Let's begin with the starting design, an antibody Fv, and how it sits on its target, a putative bacterial gamma-glutamylcyclotransferase. Every structure and verdict here comes from computed predictions of the interface, and none has been checked by experiment.

The target sequence: MNKLFVYGTLVPGRANEHWLKNIGGTFTPATLYGVLIADGWGAAQGYPAILPCEPDSGVGEAVAGVVFASDELPAHWRALDDFEGEGYERIKVRVRLDDGTLDEAWVYALRVDDERRAKLLAGELD

The starting design: VH: QVQLQQSGTELVMPGASVKMSCKASGYTFTKHPMHWVKQRPGQGLEWIGSINPYNGYTSHNEKFKGKATLTVDESSSTAYMQLSSLTSEDSAVYFCSRDYLGMYYFDYWGQGTSVTVSS VL: DIVLTQSPAILSVSPGERVSFSCRASQNLYPFLHWYQQRTNESPRLIIKYATELVSGIPSRFSGSGSGTDFTLSINSVESEDIADYYCQQSSSDPLTFGGGTKLELK

Backbone model:
């Protein structure tokens, strides 16, 4: 799967747009449901992390962003993973496109253990 | 009950400096960057810059570098903007606005601080 | 800097009319455009985020559409409380910029 959902500094026009623009591909508006976390590394950078969740879970929100699609992504995953760092993990998610259809993409989500994940998804932030 | 309470009207002389405040309540101050916006009559809204209360990092519109200095006091949940070397072009209403989790849209605004620079 | 051009500068309407506000961007914003309402002597108030998402507590007569460079705010039946200035704001790149505004007034 050669698609990456971005909503922060990797988006075209933002500080780190060069990573994806230099790969070359297409950008399509999309929405990912999740809890936005603005502590730790994210708070220091002014860039919230996301914990994806179900749209009907009673937590989280719709997060607008773009899906970047490129057949060249496999040659670049290592560099992107290094840029995002150990605080994040690249996971598969379903995103909603403007026409209401679902698509699959990678996203860099906050790396947390199960206990912290449960607390954050319950709205209990440390 | 998010609230941004700004300091009162300022009447100042050209060449002076003014420092205004924006006291936040009803939310975790360090999770939401604070932005400042200038509004002159007939000129619309102009973004000045932002400050991340978590670490004090600032970003400025190039037009306001050297004019506006942004600071925070985390213990009082208050953001400050100081305008220096005031001219008549600085007469305006200045708003603080909360940036929702750093997503760059402003979900809460202060009531504004009016600054009048007179000779 | 991204320039946002709002048109027209003034819309004059009677209550119950449908109105549309245009915001055109100098480059692709994807969905990263937001709309604010500002009544006389008040601070701005967020009404639409990400071009189309109605903010909680905003009446459903407001809607947003568009993506890329061409965005529209609509009120399907204007009420007297809607008389205000309306601004678009882009969050695609720094510096953040606003459109010049459109004033909605009564005939």
């Amino acid at each position: 799967m050669n698609k990456l959902f971005v909503y922060g500094t990797l988006v075209p026009g933002r500080a780190n747009e060069h990573w994806l623009k230099n790969i070359g591909g297409t950008f399509t508006p999309a929405t990912l449901y999740g809890v936005l976390i603005a502590d730790g590394w994210g708070a220091a950078q002014g860039y919230p992390a996301i914990l994806p969740c179900e749209p009907d879970s009673g937590v989280g929100e719709a997060v607008a962003g773009v899906v970047f699609a490129s057949d060249e992504l496999p040659a670049h995953w290592r560099a992107l993973d290094d840029f995002e760092g150990e605080g994040y993990e690249r996971i598969k998610v379903r995103v909603r496109l403007d026409d209401g259809t679902l698509d699959e993409a990678w996203v860099y989500a906050l790396r947390v253990d199960d206990e912290r994940r449960a607390k954050l998804l319950a709205g209990e932030l440390d | 009950q998010v609230q941004l309470q700004q300091s009162g009207t300022e009447l100042v002389m050209p060449g002076a400096s003014v420092k205004m405040s924006c006291k936040a309540s009803g939310y975790t101050f360090t999770k939401h960057p604070m932005h400042w916006v200038k509004q002159r009559p007939g000129q619309g809204l102009e973004w000045i810059g932002s400050i991340n209360p978590y670490n004090g990092y600032t970003s400025h519109n190039e037009k306001f570098k050297g004019k506006a200095t942004l600071t925070v006091d985390e213990s009082s949940s208050t953001a400050y903007m100081q305008l220096s070397s005031l001219t008549s072009e600085d007469s305006a209403v200045y708003f603080c606005s909360r940036d929702y989790l750093g997503m760059y849209y402003f979900d809460y605004w202060g009531q504004g601080t009016s600054v009048t620079v007179s000779s | 800097d991204i320039v946002l051009t709002q048109s027209p500068a003034i819309l004059s309407v009677s209550p119950g009319e449908r109105v549309s506000f245009s915001c055109r961007a100098s480059q692709n914003l994807y969905p990263f455009l937001h709309w604010y309402q500002q009544r006389t002597n008040e601070s701005p108030r967020l009404i639409i985020k990400y071009a189309t998402e109605l903010v909680s507590g905003i009446p459903s007569r407001f809607s947003g559409s568009g993506s890329g460079t061409d965005f529209t705010l609509s009120i399907n039946s204007v009420e007297s409380e809607d008389i205000a200035d309306y601004y678009c704001q882009q969050s695609s790149s720094d510096p953040l910029t606003f459109g010049g505004g459109t004033k909605l007034e009564l005939k």

I number residues sequentially along each chain, without an antibody numbering scheme.

On the heavy chain, Lys31 rests against target Ala38, Asn52 hydrogen-bonds to the backbone of target Ala43, and Tyr54 lies over that residue and Ala44 in a helix. In CDR-H3, Tyr100 hydrogen-bonds to target Glu61, Leu101 meets target Leu36 and Ala38, Met103 meets target Pro48, and Tyr104 leans on target Arg14.

On the light chain, Tyr30, Pro31, Phe32 and Tyr50 cover a largely nonpolar target surface that includes Val11, Pro12, Phe27, Pro29 and the strand from Ala64 to Val66. Light Ser91 and Ser93 reach the target loop carrying Gly13 and Arg14.

Each trial makes one or more replacements in the best design so far, which I call the incumbent.

## Trial 1: light 91

We start with light Ser91→Gly, in CDR-L3, and its predicted effect is favorable for binding. The hydrogen bond to target Arg14 comes from this residue's backbone, so glycine keeps it. The contacts don't explain the gain, though a more flexible backbone may settle more easily against the arginine. Gly91 joins the incumbent.

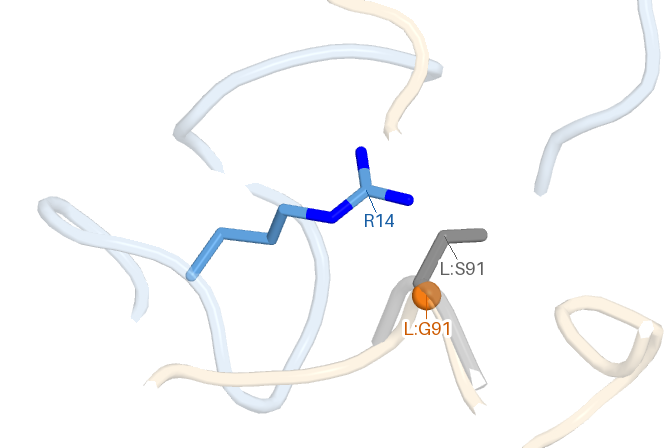
Light Ser91→Gly beside target Arg14, with the old side chain in gray, the new in orange and target residues in blue. The close-ups each come from a single predicted structure, whose polar contacts are dashed; the text goes by what most predictions agree on, which may be fewer bonds.

## Trial 2: light 31

If I had to sum up the prediction for light Pro31→Ala, in CDR-L1, in a word, it'd be worse. Proline rests against target Pro29, ring to ring, while alanine makes no lasting contact. Light Phe32 picks up target Ala64, but in this setting that apparently isn't enough to compensate. The incumbent stays.

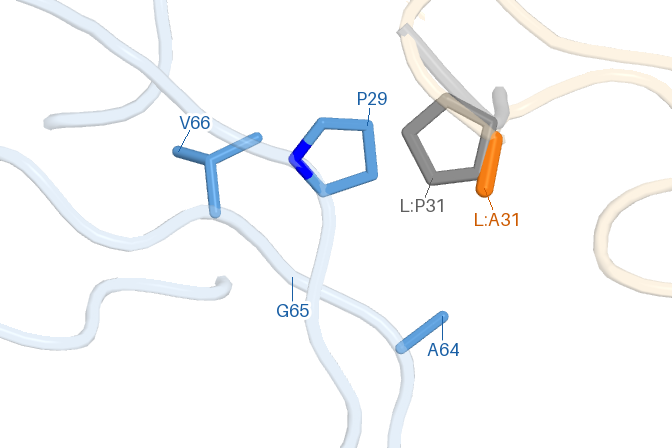
Light Pro31→Ala with target Pro29, Ala64, Gly65 and Val66.

## Trial 3: light 50

As a result of light Tyr50→Phe, in CDR-L2, predicted affinity roughly holds. Either ring sits against target Ala64, which suggests that the ring makes the contact and the hydroxyl adds little. With nothing gained, we keep tyrosine.

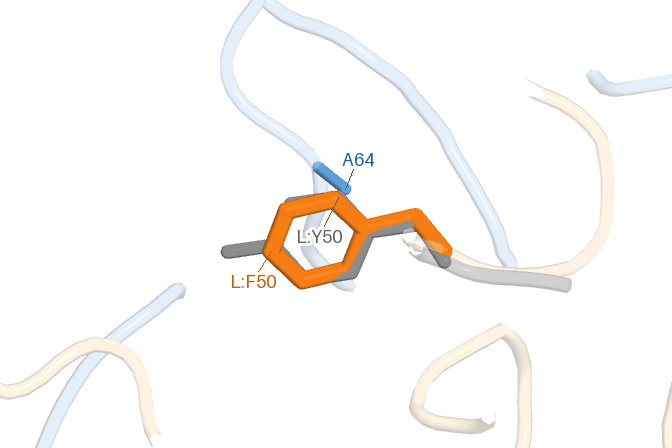
Light Tyr50→Phe beside target Ala64.

## Trial 4: heavy 104, light 29 and 53

With heavy Tyr104→Leu, light Leu29→Val and light Glu53→Gln, the binder may well bind the target more avidly, according to the prediction. In CDR-H3, leucine takes over the tyrosine's contact with target Arg14. Light 29, in CDR-L1, has no regular contact before or after. Light 53, in CDR-L2, goes from no stable contact to brushing target Thr31, Ala62 and Ala64.

Shedding a negative charge could ease the approach to this acidic protein, but I can't divide the credit. All three replacements are carried forward.

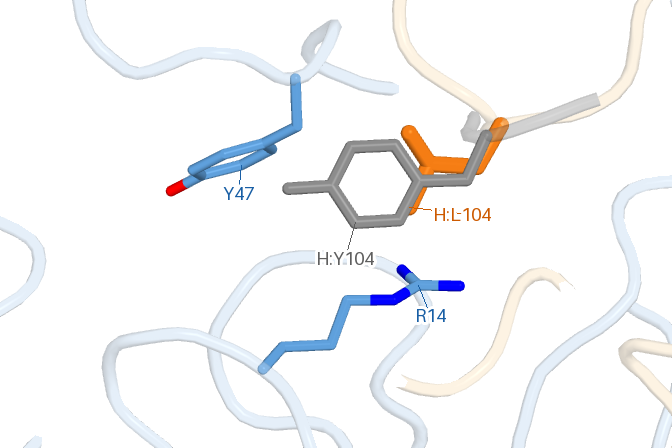
Heavy Tyr104→Leu with target Arg14 and Tyr47.

## Trial 5: heavy 52 and 103, light 32

Relative to the incumbent, heavy Asn52→Trp, heavy Met103→Leu and light Phe32→Tyr seem to strongly disfavor complex formation in the model. In CDR-H2, tryptophan gives up asparagine's hydrogen bond to the backbone of target Ala43 and lies against target Gly46. Heavy Leu103 keeps methionine's contact with target Pro48. In CDR-L1, the ring at light 32 retains target Val11 but trades Gly65 for Arg14.

The lost hydrogen bond and the added hydroxyl are both plausible causes. We keep none of these replacements.

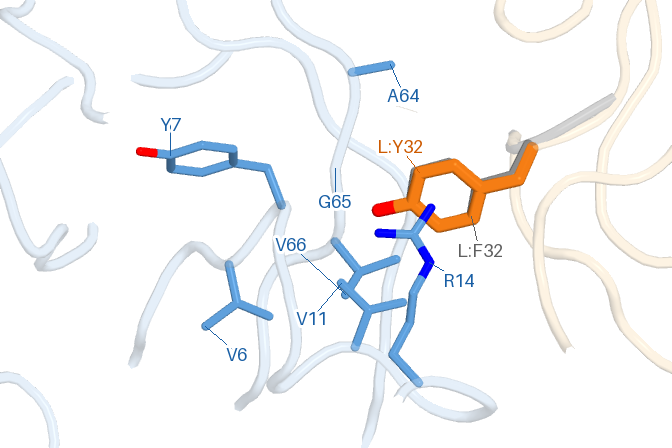
Light Phe32→Tyr among target residues including Val11, Arg14 and Gly65.

## Trial 6: heavy 54

Next is heavy Tyr54→Gly, in CDR-H2, and its predicted effect is about neutral for binding. In the incumbent, the ring covers target Gly40, Ala43 and Ala44, and glycine lets go of them all. Meanwhile, heavy Met103 gains target Leu36, and heavy Leu104 shifts from target Arg14 to Tyr47. Either the ring contributes little or these adjustments make up for it. Tyrosine stays.

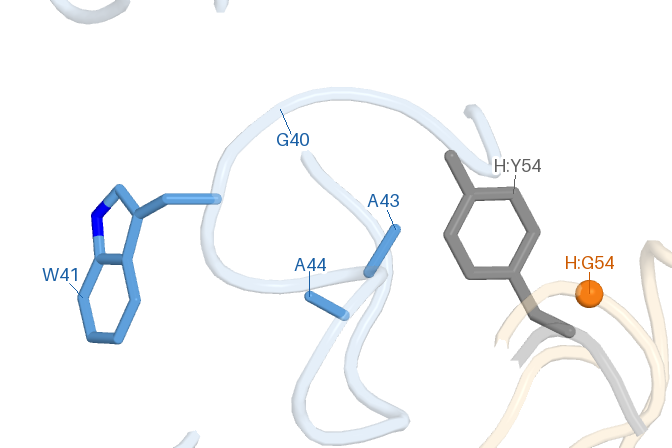
Heavy Tyr54→Gly with target Gly40, Trp41, Ala43 and Ala44.

## Trial 7: heavy 100 and 101, light 30

For heavy Tyr100→Val, heavy Leu101→Asp and light Tyr30→Arg, I'd sum up the prediction as far worse. The model cannot place this variant reliably, so we have only the old contacts to reason from.

Valine cannot supply heavy Tyr100's hydrogen bond to target Glu61. Aspartate brings a charge where heavy Leu101 now meets target Leu36 and Pro48. Arginine brings another where light Tyr30 covers target Pro12, Phe27 and Val66. Any of these could do the damage, and the incumbent stands.

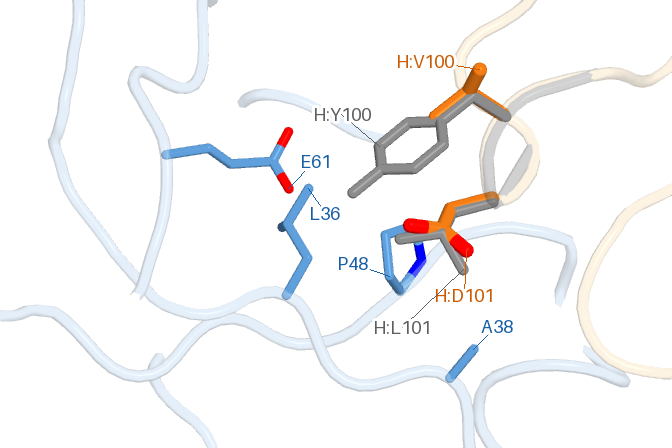
Heavy Leu101→Asp and Tyr100→Val laid onto the earlier design's pose, with target Leu36, Ala38, Pro48 and Glu61.

## Trial 8: heavy 104, light 32 and 92

As a result of heavy Leu104→Trp, light Phe32→Tyr and light Ser92→Glu, predicted affinity falls sharply. No dependable arrangement of the complex emerges. In the incumbent, heavy Leu104 leans on target Arg14, light Phe32 meets target Val11 and Gly65, and light Ser92, in CDR-L3, grazes the target loop from Pro12 to Arg14. Each replacement adds bulk around that loop, so crowding is a reasonable guess. The set is dropped.

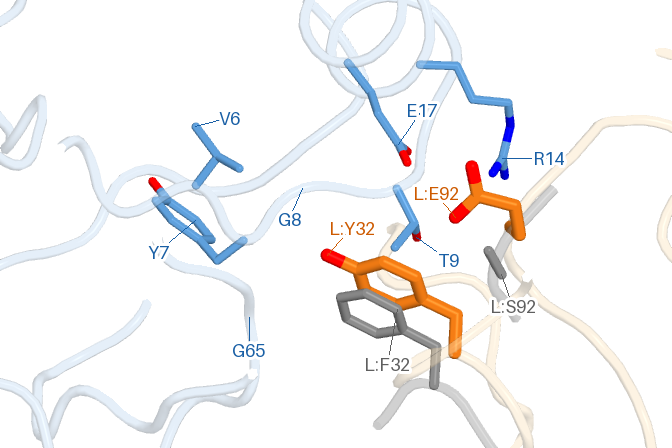
Light Phe32→Tyr and Ser92→Glu among target residues including Tyr7, Arg14, Glu17 and Gly65.

## Trial 9: heavy 52, light 32

With heavy Asn52→Ser and light Phe32→Met, the binder may well bind far less avidly, going by the prediction. Its position on the target becomes uncertain. Serine may be too short to reach the backbone of target Ala43, and flexible methionine may be a poor substitute for a flat ring against target Val11 and Gly65. We can't separate the two, and neither is kept.

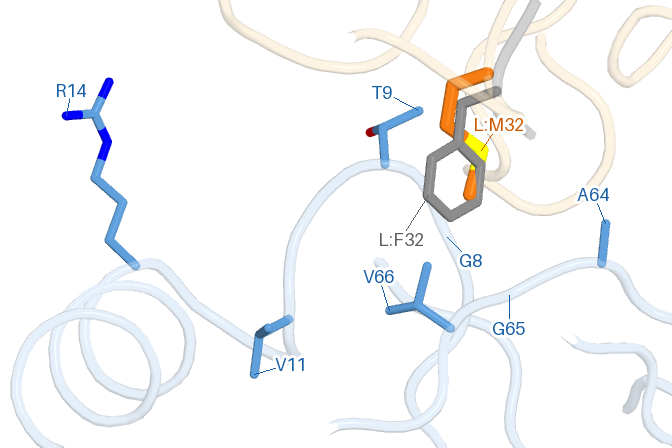
Light Phe32→Met among target residues including Val11, Arg14 and Gly65.

## Trial 10: heavy 100

Relative to the incumbent, heavy Tyr100→Phe seems to disfavor complex formation in the model. Tyrosine both lies against target Glu61 and hydrogen-bonds to it, whereas phenylalanine only skims that residue and target Leu36. The hydroxyl probably holds the ring in place by donating to the carboxylate. Notice that the same replacement was neutral at light 50, where the partner is an alanine. We keep Tyr100.

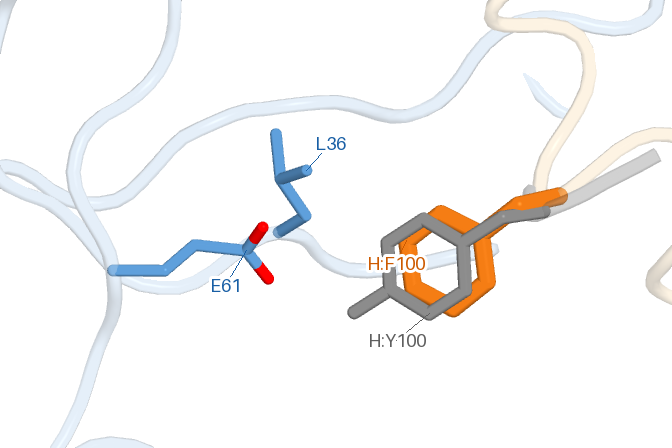
Heavy Tyr100→Phe with target Leu36 and Glu61.

## Trial 11: heavy 101

Now take heavy Leu101→Gly, whose predicted effect is strongly unfavorable for binding. Leucine fits against target Leu36 and Pro48, and with glycine the model finds no convincing way to seat the binder. This replacement comes alone, so the position itself matters. Glycine probably leaves that hydrophobic patch uncovered and may also loosen CDR-H3. Leucine stays.

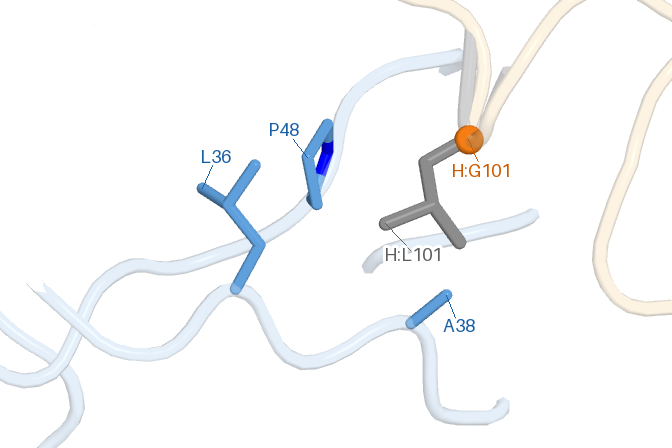
Heavy Leu101→Gly laid onto the earlier design's pose, with target Leu36, Ala38 and Pro48.

## Trial 12: light 32 and 53

For light Phe32→Tyr with light Gln53→Gly, my summary of the prediction is much worse. The complex has no trustworthy geometry. Glutamine was only brushing target Thr31, Ala62 and Ala64, so I suspect position 32, where a hydroxyl may not fit near target Val11 and Gly65. Every variant that changes Phe32 has fared badly, though always alongside other replacements. The incumbent is unchanged.

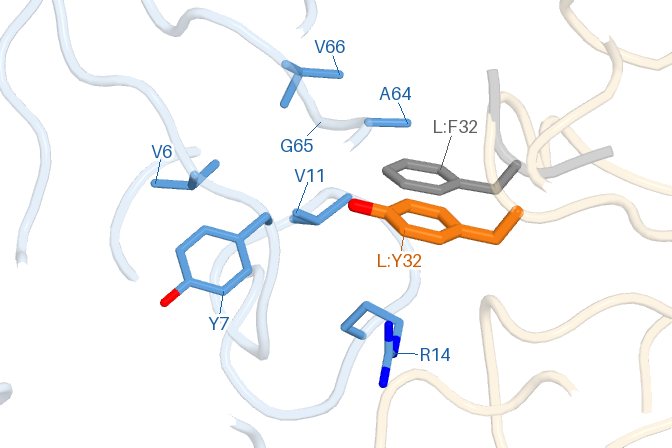
Light Phe32→Tyr with target residues including Tyr7, Val11, Gly65 and Val66.

## Trial 13: light 31 and 94

As a result of light Pro31→Ala and light Asp94→Glu, predicted affinity increases. Alanine gives up target Pro29 and just grazes target Ala64, while light 94, in CDR-L3, loses its faint contact with target Gly13.

The gains appear elsewhere. Light Tyr30 takes over target Pro29, light Phe32 adds target Ala64, and light Ser67, in the framework, hydrogen-bonds to target Asp98. Heavy Leu104 loses target Arg14.

Recall that Pro31→Ala alone was worse in an earlier incumbent. Perhaps losing proline is affordable once a neighbor covers target Pro29, but we can't tell whether Glu94 or the intervening replacements make the difference. Both replacements are carried forward.

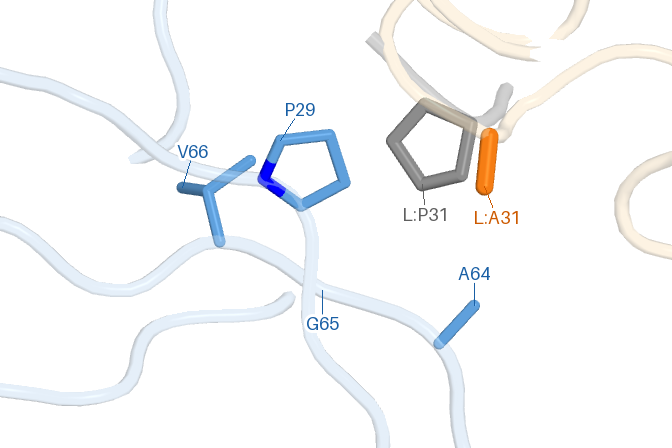
Light Pro31→Ala beside target Pro29 and the stretch from Ala64 to Val66.

## Trial 14: heavy 100

With heavy Tyr100→Asp, the binder may well bind far less avidly, the prediction says. The model no longer settles on a binding mode. We remove the ring and hydroxyl that engage target Glu61 and offer a carboxylate, which would be expected to repel it. Tyrosine stays.

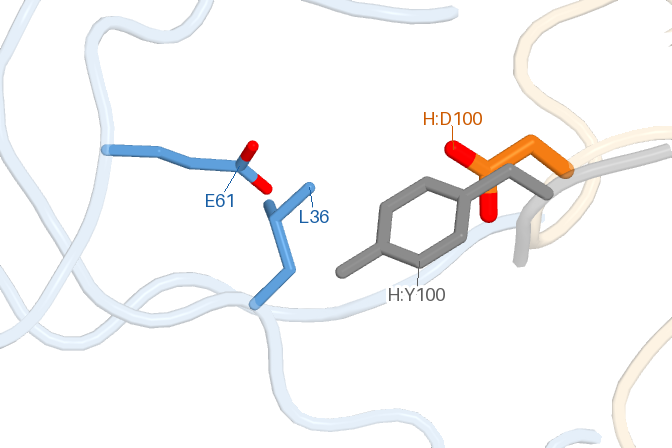
Heavy Tyr100→Asp with target Leu36 and Glu61.

## What this target wants

The best design overall comes from trial 13: VH: QVQLQQSGTELVMPGASVKMSCKASGYTFTKHPMHWVKQRPGQGLEWIGSINPYNGYTSHNEKFKGKATLTVDESSSTAYMQLSSLTSEDSAVYFCSRDYLGMLYFDYWGQGTSVTVSS VL: DIVLTQSPAILSVSPGERVSFSCRASQNVYAFLHWYQQRTNESPRLIIKYATQLVSGIPSRFSGSGSGTDFTLSINSVESEDIADYYCQQGSSEPLTFGGGTKLELK

It carries heavy Tyr104→Leu and light Leu29→Val, Pro31→Ala, Glu53→Gln, Ser91→Gly and Asp94→Glu. Its interface is modelled with confidence, and it is predicted to bind far better than the start. Its hydrogen bonds now include heavy Asn55 to the backbone of target Ala44, light Gln53 to the backbone of target Ala62, and the backbone of light Ser92 to target Arg14.

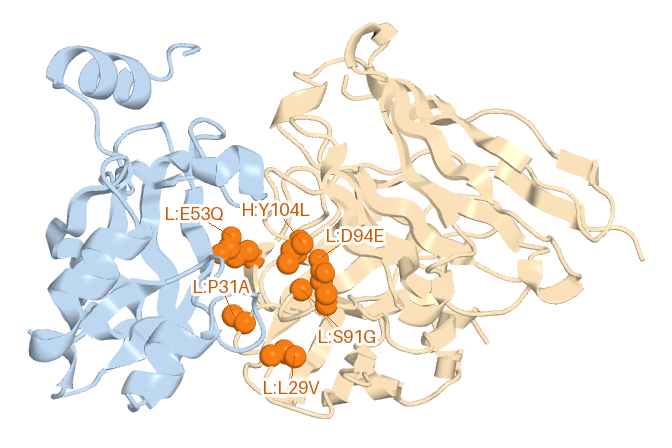
The whole final complex, with the target in pale blue, the binder in pale orange and the side chains that differ from the start as orange spheres.

So what do the predictions favor? The clearest preferences are in CDR-H3: tyrosine at heavy 100, offering both ring and hydroxyl to target Glu61, and a hydrophobic side chain such as leucine at heavy 101, against target Leu36 and Pro48. They also favor glycine at light 91, whose backbone meets target Arg14.

On the weaker evidence of combined replacements, they favor phenylalanine at light 32, tyrosine over the nonpolar patch at light 30, and asparagine at heavy 52 to reach the target's helix backbone. There is more latitude at heavy 54 and in the hydroxyl of light 50, while light 31 depends on its context.

The predictions argue against losing the hydroxyl or adding an acid opposite target Glu61, and against stripping the side chain from heavy 101. More tentatively, they discourage putting charges on the nonpolar patches or adding bulk around target Val11 and Arg14.